# Editing a minibinder against a Gordonia DUF222 domain-containing protein

Target, a DUF222 domain-containing protein from Gordonia, possibly one domain of it: MATRTTVRTEFLCDVYTCALEGGIGYWSTCTDYRWSSDPRATVEESSGDPHVITLDTIARGVNSIVNGAAMIPDVQRRRIAAAVRTHDAETIDATDADAIVQAALFGSLVYG

Starting binder: QNSYELFKFFGKIKATRKQMRELRKPPDEEEAERVFSIAEEAYKESKKKGLSDKEAAKNIIKKLEGKREKFPLMFSILEKAAQ

This is the structural model for those sequences.
């Protein structure tokens, strides 16, 4: 399966790398990071609480934002929802990627 | 593993989202892993010495000169920063 990538998987990977490489660094410390074959990262809050972030994590965050369960500003939610509908990660900036991770881990924006 | 500091550096020196995506899809993944590991170690050594981003890019280029033809995108990004 080395040569096939779905549009959904590529979108989630782009959000994942955007978050880990820029978006969440202000509230977390990354202690383990993989972006190839099996994307998986371990991050710690300043309190020391650890979290594992995978593409499933990104998918849960996106879904909770789109369905309205996660508490984030409406303008941001609509922008993220549009990007999801079109599979267009180019419109997801580092702030959006951060919100997606926090939605998945915390249900709302805890930081920032 | 997977060169976390190096990819953060590429973003800092203004590699585009498209360029970053292409860097992650090399034709020879095993060789790319080795090359990225070497580049990251050179970057870390430069950062430890307090060198600028420009000097760090130059040091990575120097360390990997023999790989230029196989990794043209990476060198293009680094050479722009090394100006």
């Amino acid at each position: 399966m080395a040569t096939r990538t779905t549009v959904r998987t590529e979108f989630l990977c782009d959000v994942y790398t955007c978050a880990l490489e820029g978006g969440i660094g202000y509230w977390s410390t990354c202690t383990d990071y993989r972006w190839s074959s099996d994307p998986r990262a371990t991050v710690e809050e300043s309190s020391g609480d650890p979290h594992v972030i995978t593409l499933d994590t990104i998918a849960r965050g996106v879904n909770s934002i789109v369905n309205g369960a996660a508490m984030i500003p409406d303008v941001q939610r609509r922008r993220i929802a549009a990007a999801v509908r079109t599979h267009d990660a180019e419109t997801i900036d580092a702030t959006d990627a951060d919100a997606i991770v926090q939605a998945a881990l915390f249900g709302s924006l805890v930081y920032g | 593993q997977n060169s976390y500091e190096l990819f953060k550096f590429f973003g800092k020196i203004k590699a585009t989202r498209k360029q970053m995506r292409e860097l992650r899809k090399p034709p020879d993944e095993e060789e790319a892993e080795r090359v990225f590991s070497i580049a990251e170690e050179a970057y870390k050594e430069s950062k430890k010495k307090g060198l600028s981003d420009k000097e760090a890019a130059k040091n990575i280029i120097k360390k990997l000169e023999g790989k230029r033809e196989k990794f043209p995108l990476m060198f293009s990004i680094l050479e722009k920063a090394a100006q």

All structures and changes in binding here come from computation, not measurement.

1. The K25H mutant seems, by prediction, to bind the target less strongly than the starting design, which remains the reference, the best design so far. K25, in a binder loop, forms a salt bridge with target E10. Histidine is shorter and mostly uncharged, so it probably cannot keep that pairing, though the mutant gives no reliable pose to check.

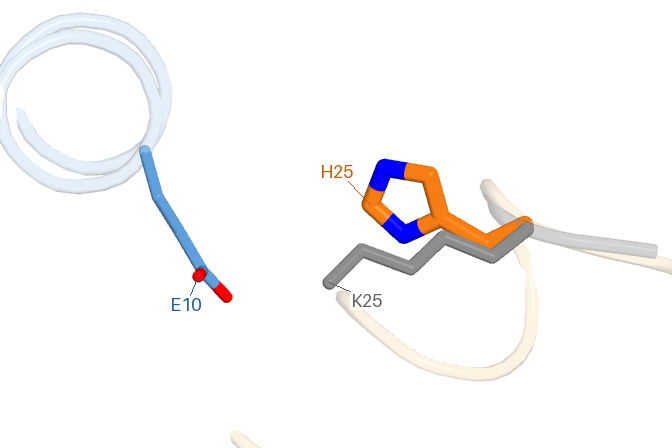
K25H overlaid on the earlier pose near target E10, with the old side chain gray, the new one orange and target residues blue. Here and below, any dashes link polar atoms that lie close in one sampled model; the text goes by what most predictions agree on, which may be fewer bonds.

2. Bearing S3G and Y4H, the binder is predicted to bind more strongly, and this mutant becomes the reference. In the binder's first helix, H4 keeps the tyrosine's hydrogen bond to the target L20 backbone and its packing against target C30 and Y33, but leaves target E21. Loop residue S3 has no lasting contact, while G3 grazes target Y33 and W35. Elsewhere, binder P26 and E33 settle against W35, and binder E29 gains a hydrogen bond to target S37. Smaller side chains may let the binder seat better, but neither edit can be credited alone.

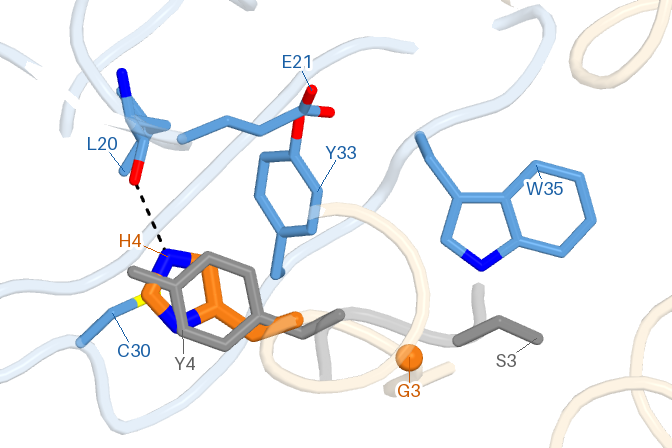
S3G and Y4H with target L20, E21, C30, Y33 and W35.

3. N2D makes the binder much worse in predicted binding. Loop residue N2 hydrogen-bonds through its backbone to target W35, and the mutant has no dependable pose. Aspartate keeps the size of asparagine but swaps a hydrogen-bond donor for a negative charge, which may be unwelcome on this acidic target.

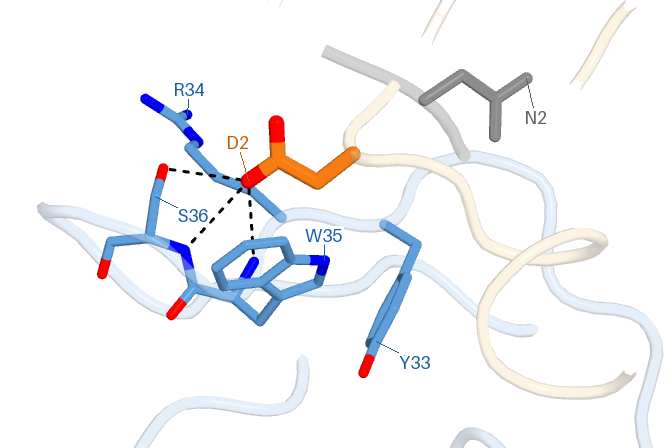
N2D with target Y33, R34, W35 and S36.

4. Following K8I and F71Y, predicted binding is enhanced, and both edits enter the reference. In the binder's first helix, I8 rests against target E21 as K8 does, so that contact needs no positive charge. Loop position 71 has no lasting target contact with either ring, and binder E33 loses its packing against target W35. The contacts do not explain the gain or show which edit supplies it.

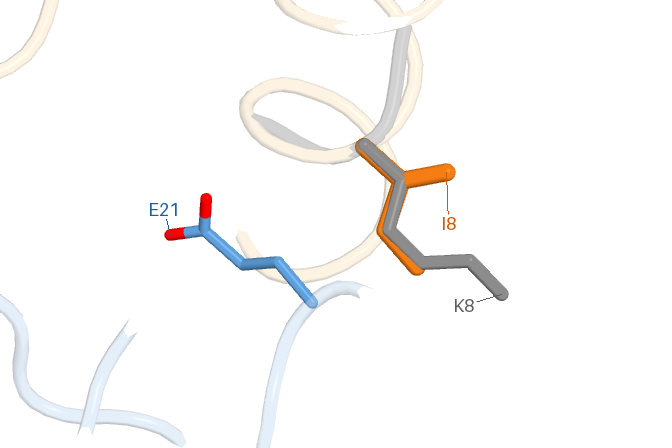
K8I with target E21.

5. Owing to F36H, the modelled complex weakens sharply. F36, in the binder's third helix, lies against target W35. H36 still does, but the hydrogen bond from binder E29 to target S37 disappears. A smaller, more polar ring is probably a poorer partner for the broad face of tryptophan.

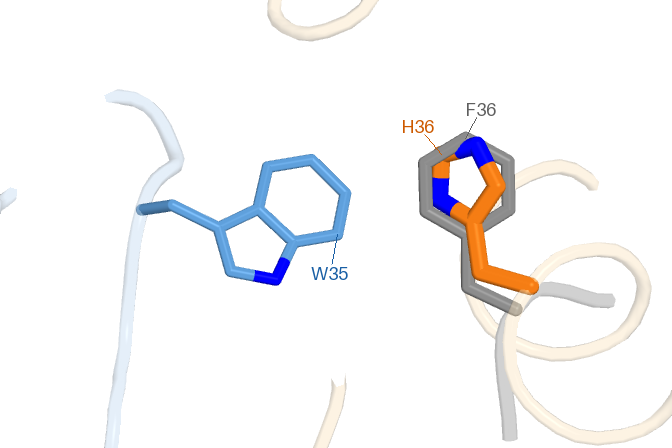
F36H with target W35.

6. The mutant with R17Y and R21K appears in the prediction to bind far less strongly than the reference. Both arginines sit in the binder's second helix: R17 hydrogen-bonds to the target A89 backbone and lies against target E90, while R21 forms a salt bridge with target D14. No trustworthy pose emerges. Tyrosine drops the charge and lysine offers less reach and fewer hydrogen bonds, so either edit could be responsible.

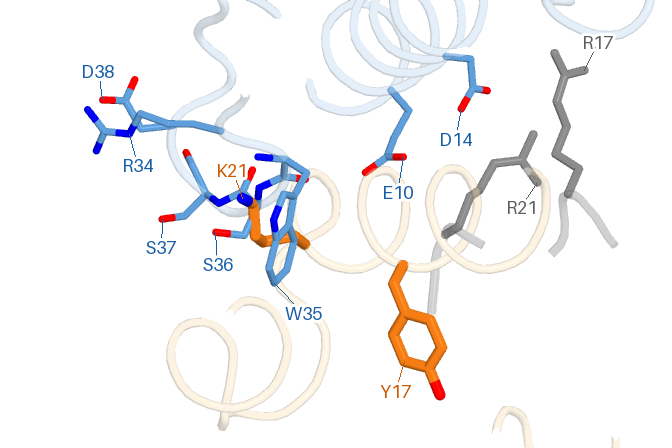
R17Y and R21K overlaid on the earlier pose, with target residues including E10, D14 and W35.

7. With M20I, the binder is expected to bind much less strongly. M20, in the second helix, only brushes target E21, and the mutant has no well-defined placement. So light a contact hardly explains the loss. Isoleucine branches close to the backbone and may disturb the binder's own packing where flexible methionine fits.

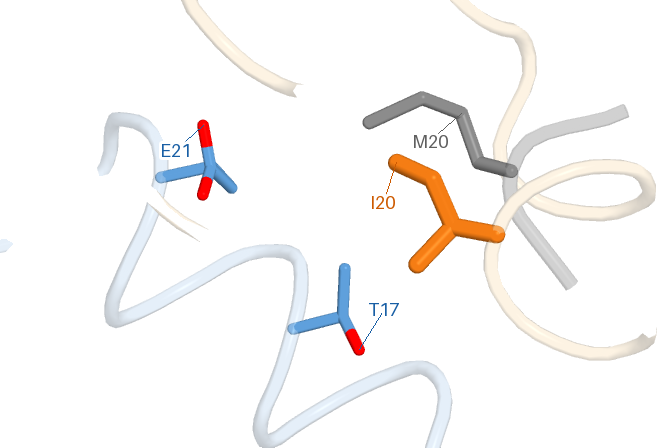
M20I with target T17 and E21.

8. K44L improves the binder's predicted binding and is carried forward. Neither lysine nor leucine at this position in the third helix stays in touch with the target, so the contacts offer no explanation. Leucine suits helices and might steady the binder's fold.

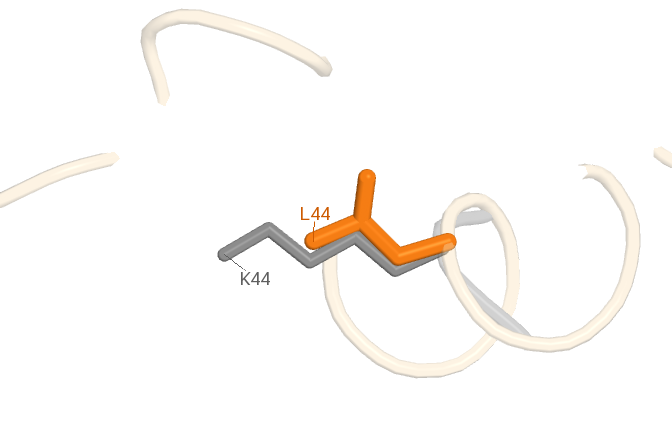
K44L, with no target residue near enough to draw.

9. After L23Y, computed binding is greatly reduced. L23, in the binder's second helix, just reaches target W35, and the mutant cannot be placed with confidence. The bulkier ring and its hydroxyl may crowd the binder's core or the neighbors that meet W35.

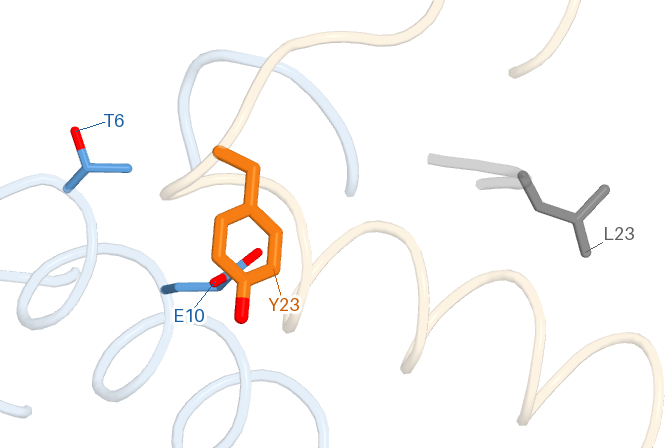
L23Y overlaid on the earlier pose, with target T6 and E10.

10. With R24Y, the predicted complex becomes much weaker. R24, in the binder's second helix, lies against target T17 and W35 and forms a salt bridge with target E21. The mutant's pose is uncertain. Arginine supplies both a long packing surface and a positive tip, and a rigid, neutral tyrosine is unlikely to replace both.

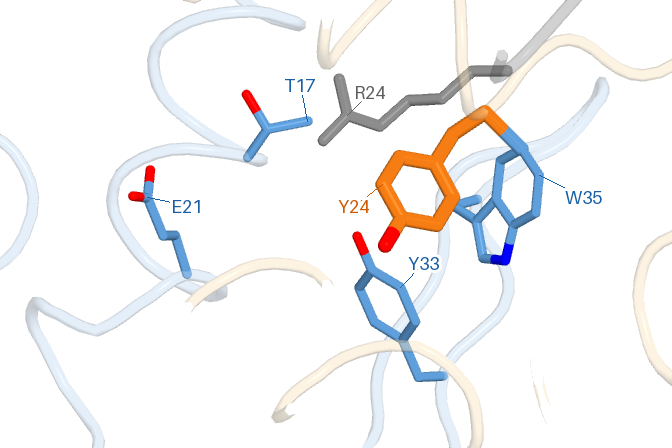
R24Y with target T17, E21, Y33 and W35.

11. The F7L mutant looks far weaker than the reference in predicted binding. F7, in the binder's first helix, packs against target E21 and W35, while the mutant finds no convincing pose. Leucine is also hydrophobic, which suggests that the size or flatness of the ring matters here.

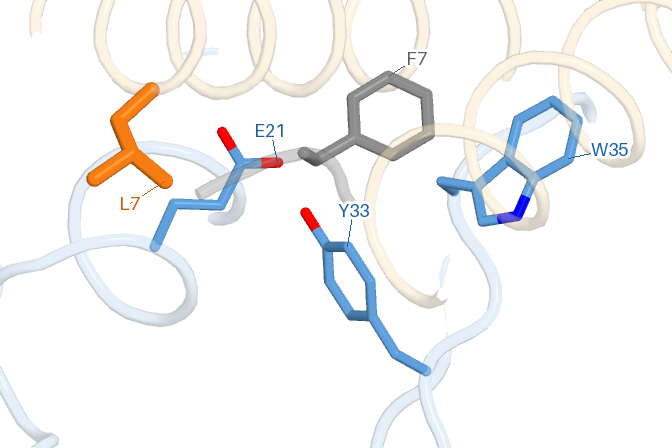
F7L overlaid on the earlier pose, with target E21, Y33 and W35.

12. Carrying N2F, the binder is predicted to bind much less strongly. The backbone hydrogen bond from binder N2 to target W35 goes, and F2 only skims target Y33 and W35. Further off, binder R17, P26 and E29 lose contacts with target E90, W35 and S37, respectively. Since both a bulky ring and the similarly sized aspartate fare badly, asparagine may help set the local backbone shape.

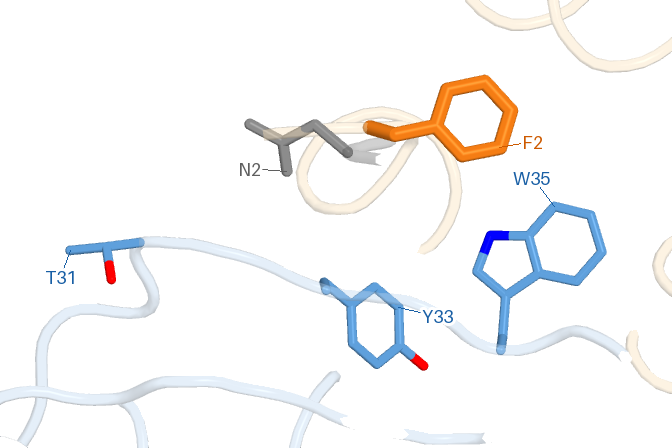
N2F with target T31, Y33 and W35.

13. Together, N2I and I8A make predicted binding much worse. In the reference, binder N2 holds target W35 by a backbone hydrogen bond and binder I8 leans on target E21. The mutant yields no reliable pose. Alanine offers less packing surface, but the other replacements of N2 are costly on their own, so the result says little about position 8.

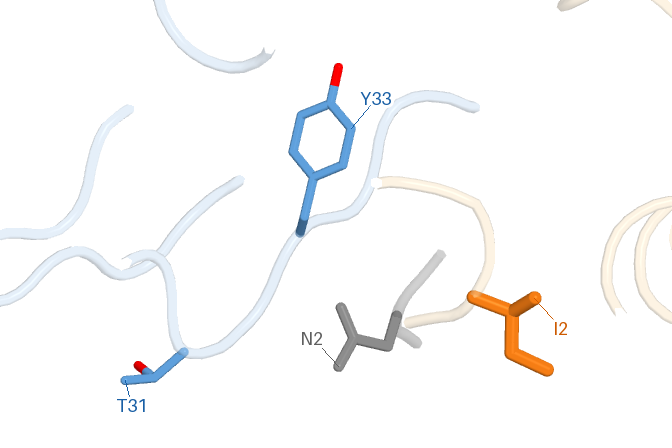
N2I with target T31 and Y33.

14. Following E29N, predicted binding drops steeply. E29, in the binder's third helix, hydrogen-bonds to target S37, whereas N29 makes no lasting contact. Binder Q1 also loses its packing against target R34 and W35 and its hydrogen bond to the W35 backbone. The shorter, neutral side chain probably cannot hold the target's serine loop, and the effect seems to spread.

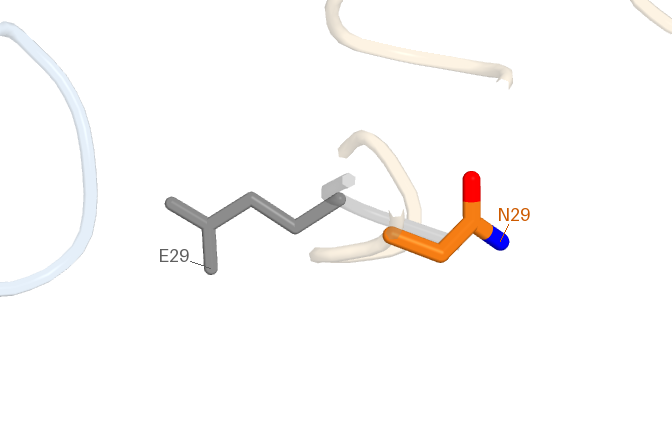
E29N with the old binder overlaid on the new pose and no target residue near enough to draw.

15. Owing to E33I, the modelled complex strengthens, and the mutant becomes the reference. In the binder's third helix, E33 scarcely meets target W35, while I33 packs against it. A nonpolar side chain plausibly suits the tryptophan better than a carboxylate. Binder R24 gains a backbone hydrogen bond to target S36, and binder Q1 trades its hydrogen bonds to the target W35 backbone and S36 for one from its own backbone to target D32.

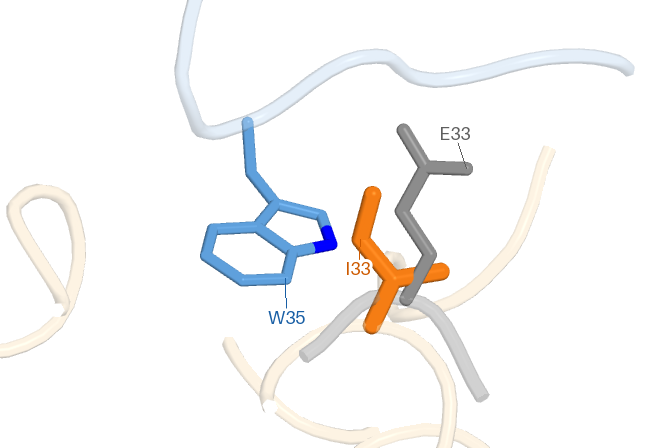
E33I with target W35.

16. The Q1L mutant seems to bind less strongly than the reference in the prediction. The backbone of Q1, at the binder's N-terminus, hydrogen-bonds to target D32 and the target Y33 backbone, whereas L1 rests against target R34 instead. Binder R21 gains packing against target D14, but binder P26 leaves target W35. Leucine may draw the terminus away from the target strand, for too little in return.

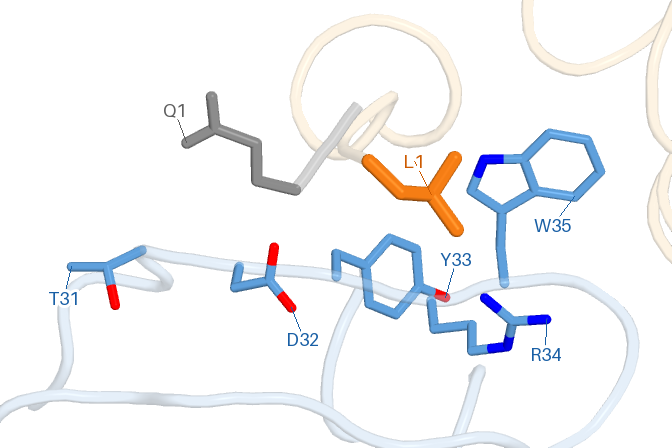
Q1L with target T31, D32, Y33, R34 and W35.

17. Bearing F7K, the binder is expected to bind far less strongly. The ring that packs against target E21 and W35 is gone, and no credible pose results. Lysine could in principle pair with E21, but like leucine it lacks the flat aromatic surface that this site appears to need.

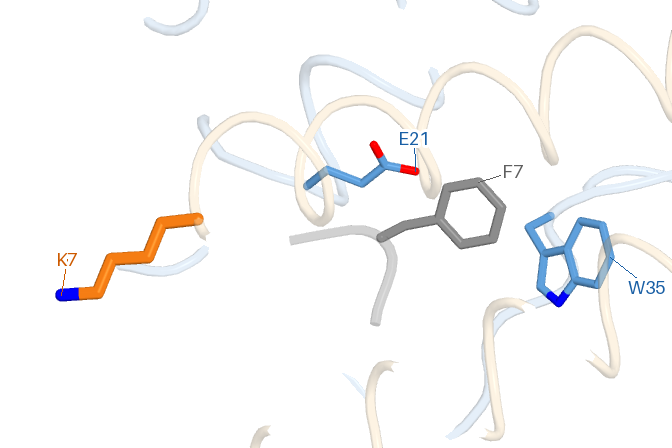
F7K overlaid on the earlier pose, with target E21 and W35.

18. H4I and E29S leave the binder much worse in predicted binding. Binder H4 hydrogen-bonds to the target L20 backbone and packs against target C30 and Y33, while binder E29 now hydrogen-bonds to both target S36 and S37. The mutant's pose is unresolved. Isoleucine has no polar group, and serine, like asparagine, is probably too short, but the two effects cannot be separated.

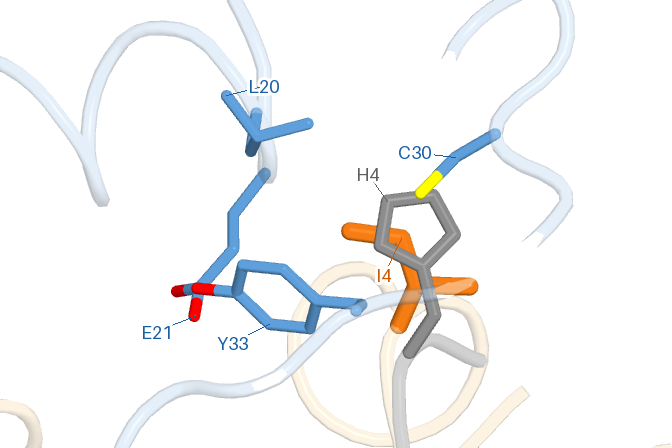
H4I and E29S, with target L20, E21, C30 and Y33 around H4I.

The best design is mutant 15, which carries S3G, Y4H, K8I, E33I, K44L and F71Y. It has a confidently modelled interface and is predicted to bind far better than the starting design.

Final binder: QNGHELFIFFGKIKATRKQMRELRKPPDEEEAIRVFSIAEEAYLESKKKGLSDKEAAKNIIKKLEGKREKYPLMFSILEKAAQ

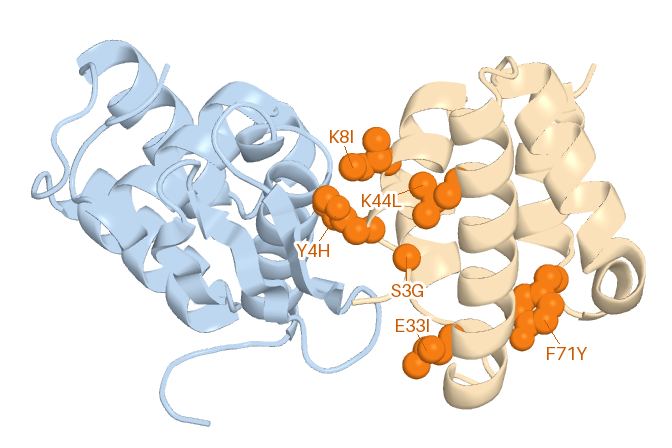
The whole final complex, with the target pale blue, the binder pale orange and the side chains changed from the start as orange spheres.

The predictions favor a binder that surrounds target W35 with nonpolar surface: phenylalanine at binder positions 7 and 36, isoleucine at 33, proline at 26 and the long side chain of R24. They also favor arginines along the second helix, with binder R24 paired to target E21, R21 to target D14, and R17 reaching target A89 and E90, although those last two arginines are only tested together.

Around this center, the favored design has a long glutamate at binder position 29 for target S36 and S37, and a hydrogen-bonding ring at 4 for target L20, C30 and Y33. Binder I8 lies against target E21, while binder Q1 and N2 lay their backbone along the target between D32 and W35.

The predictions argue against replacing binder Q1 with leucine, making N2 acidic or hydrophobic, shortening E29, removing the charge of R24 or K25, or giving up either phenylalanine beside target W35. Binder M20 and L23 are also best left alone, however lightly they touch the target.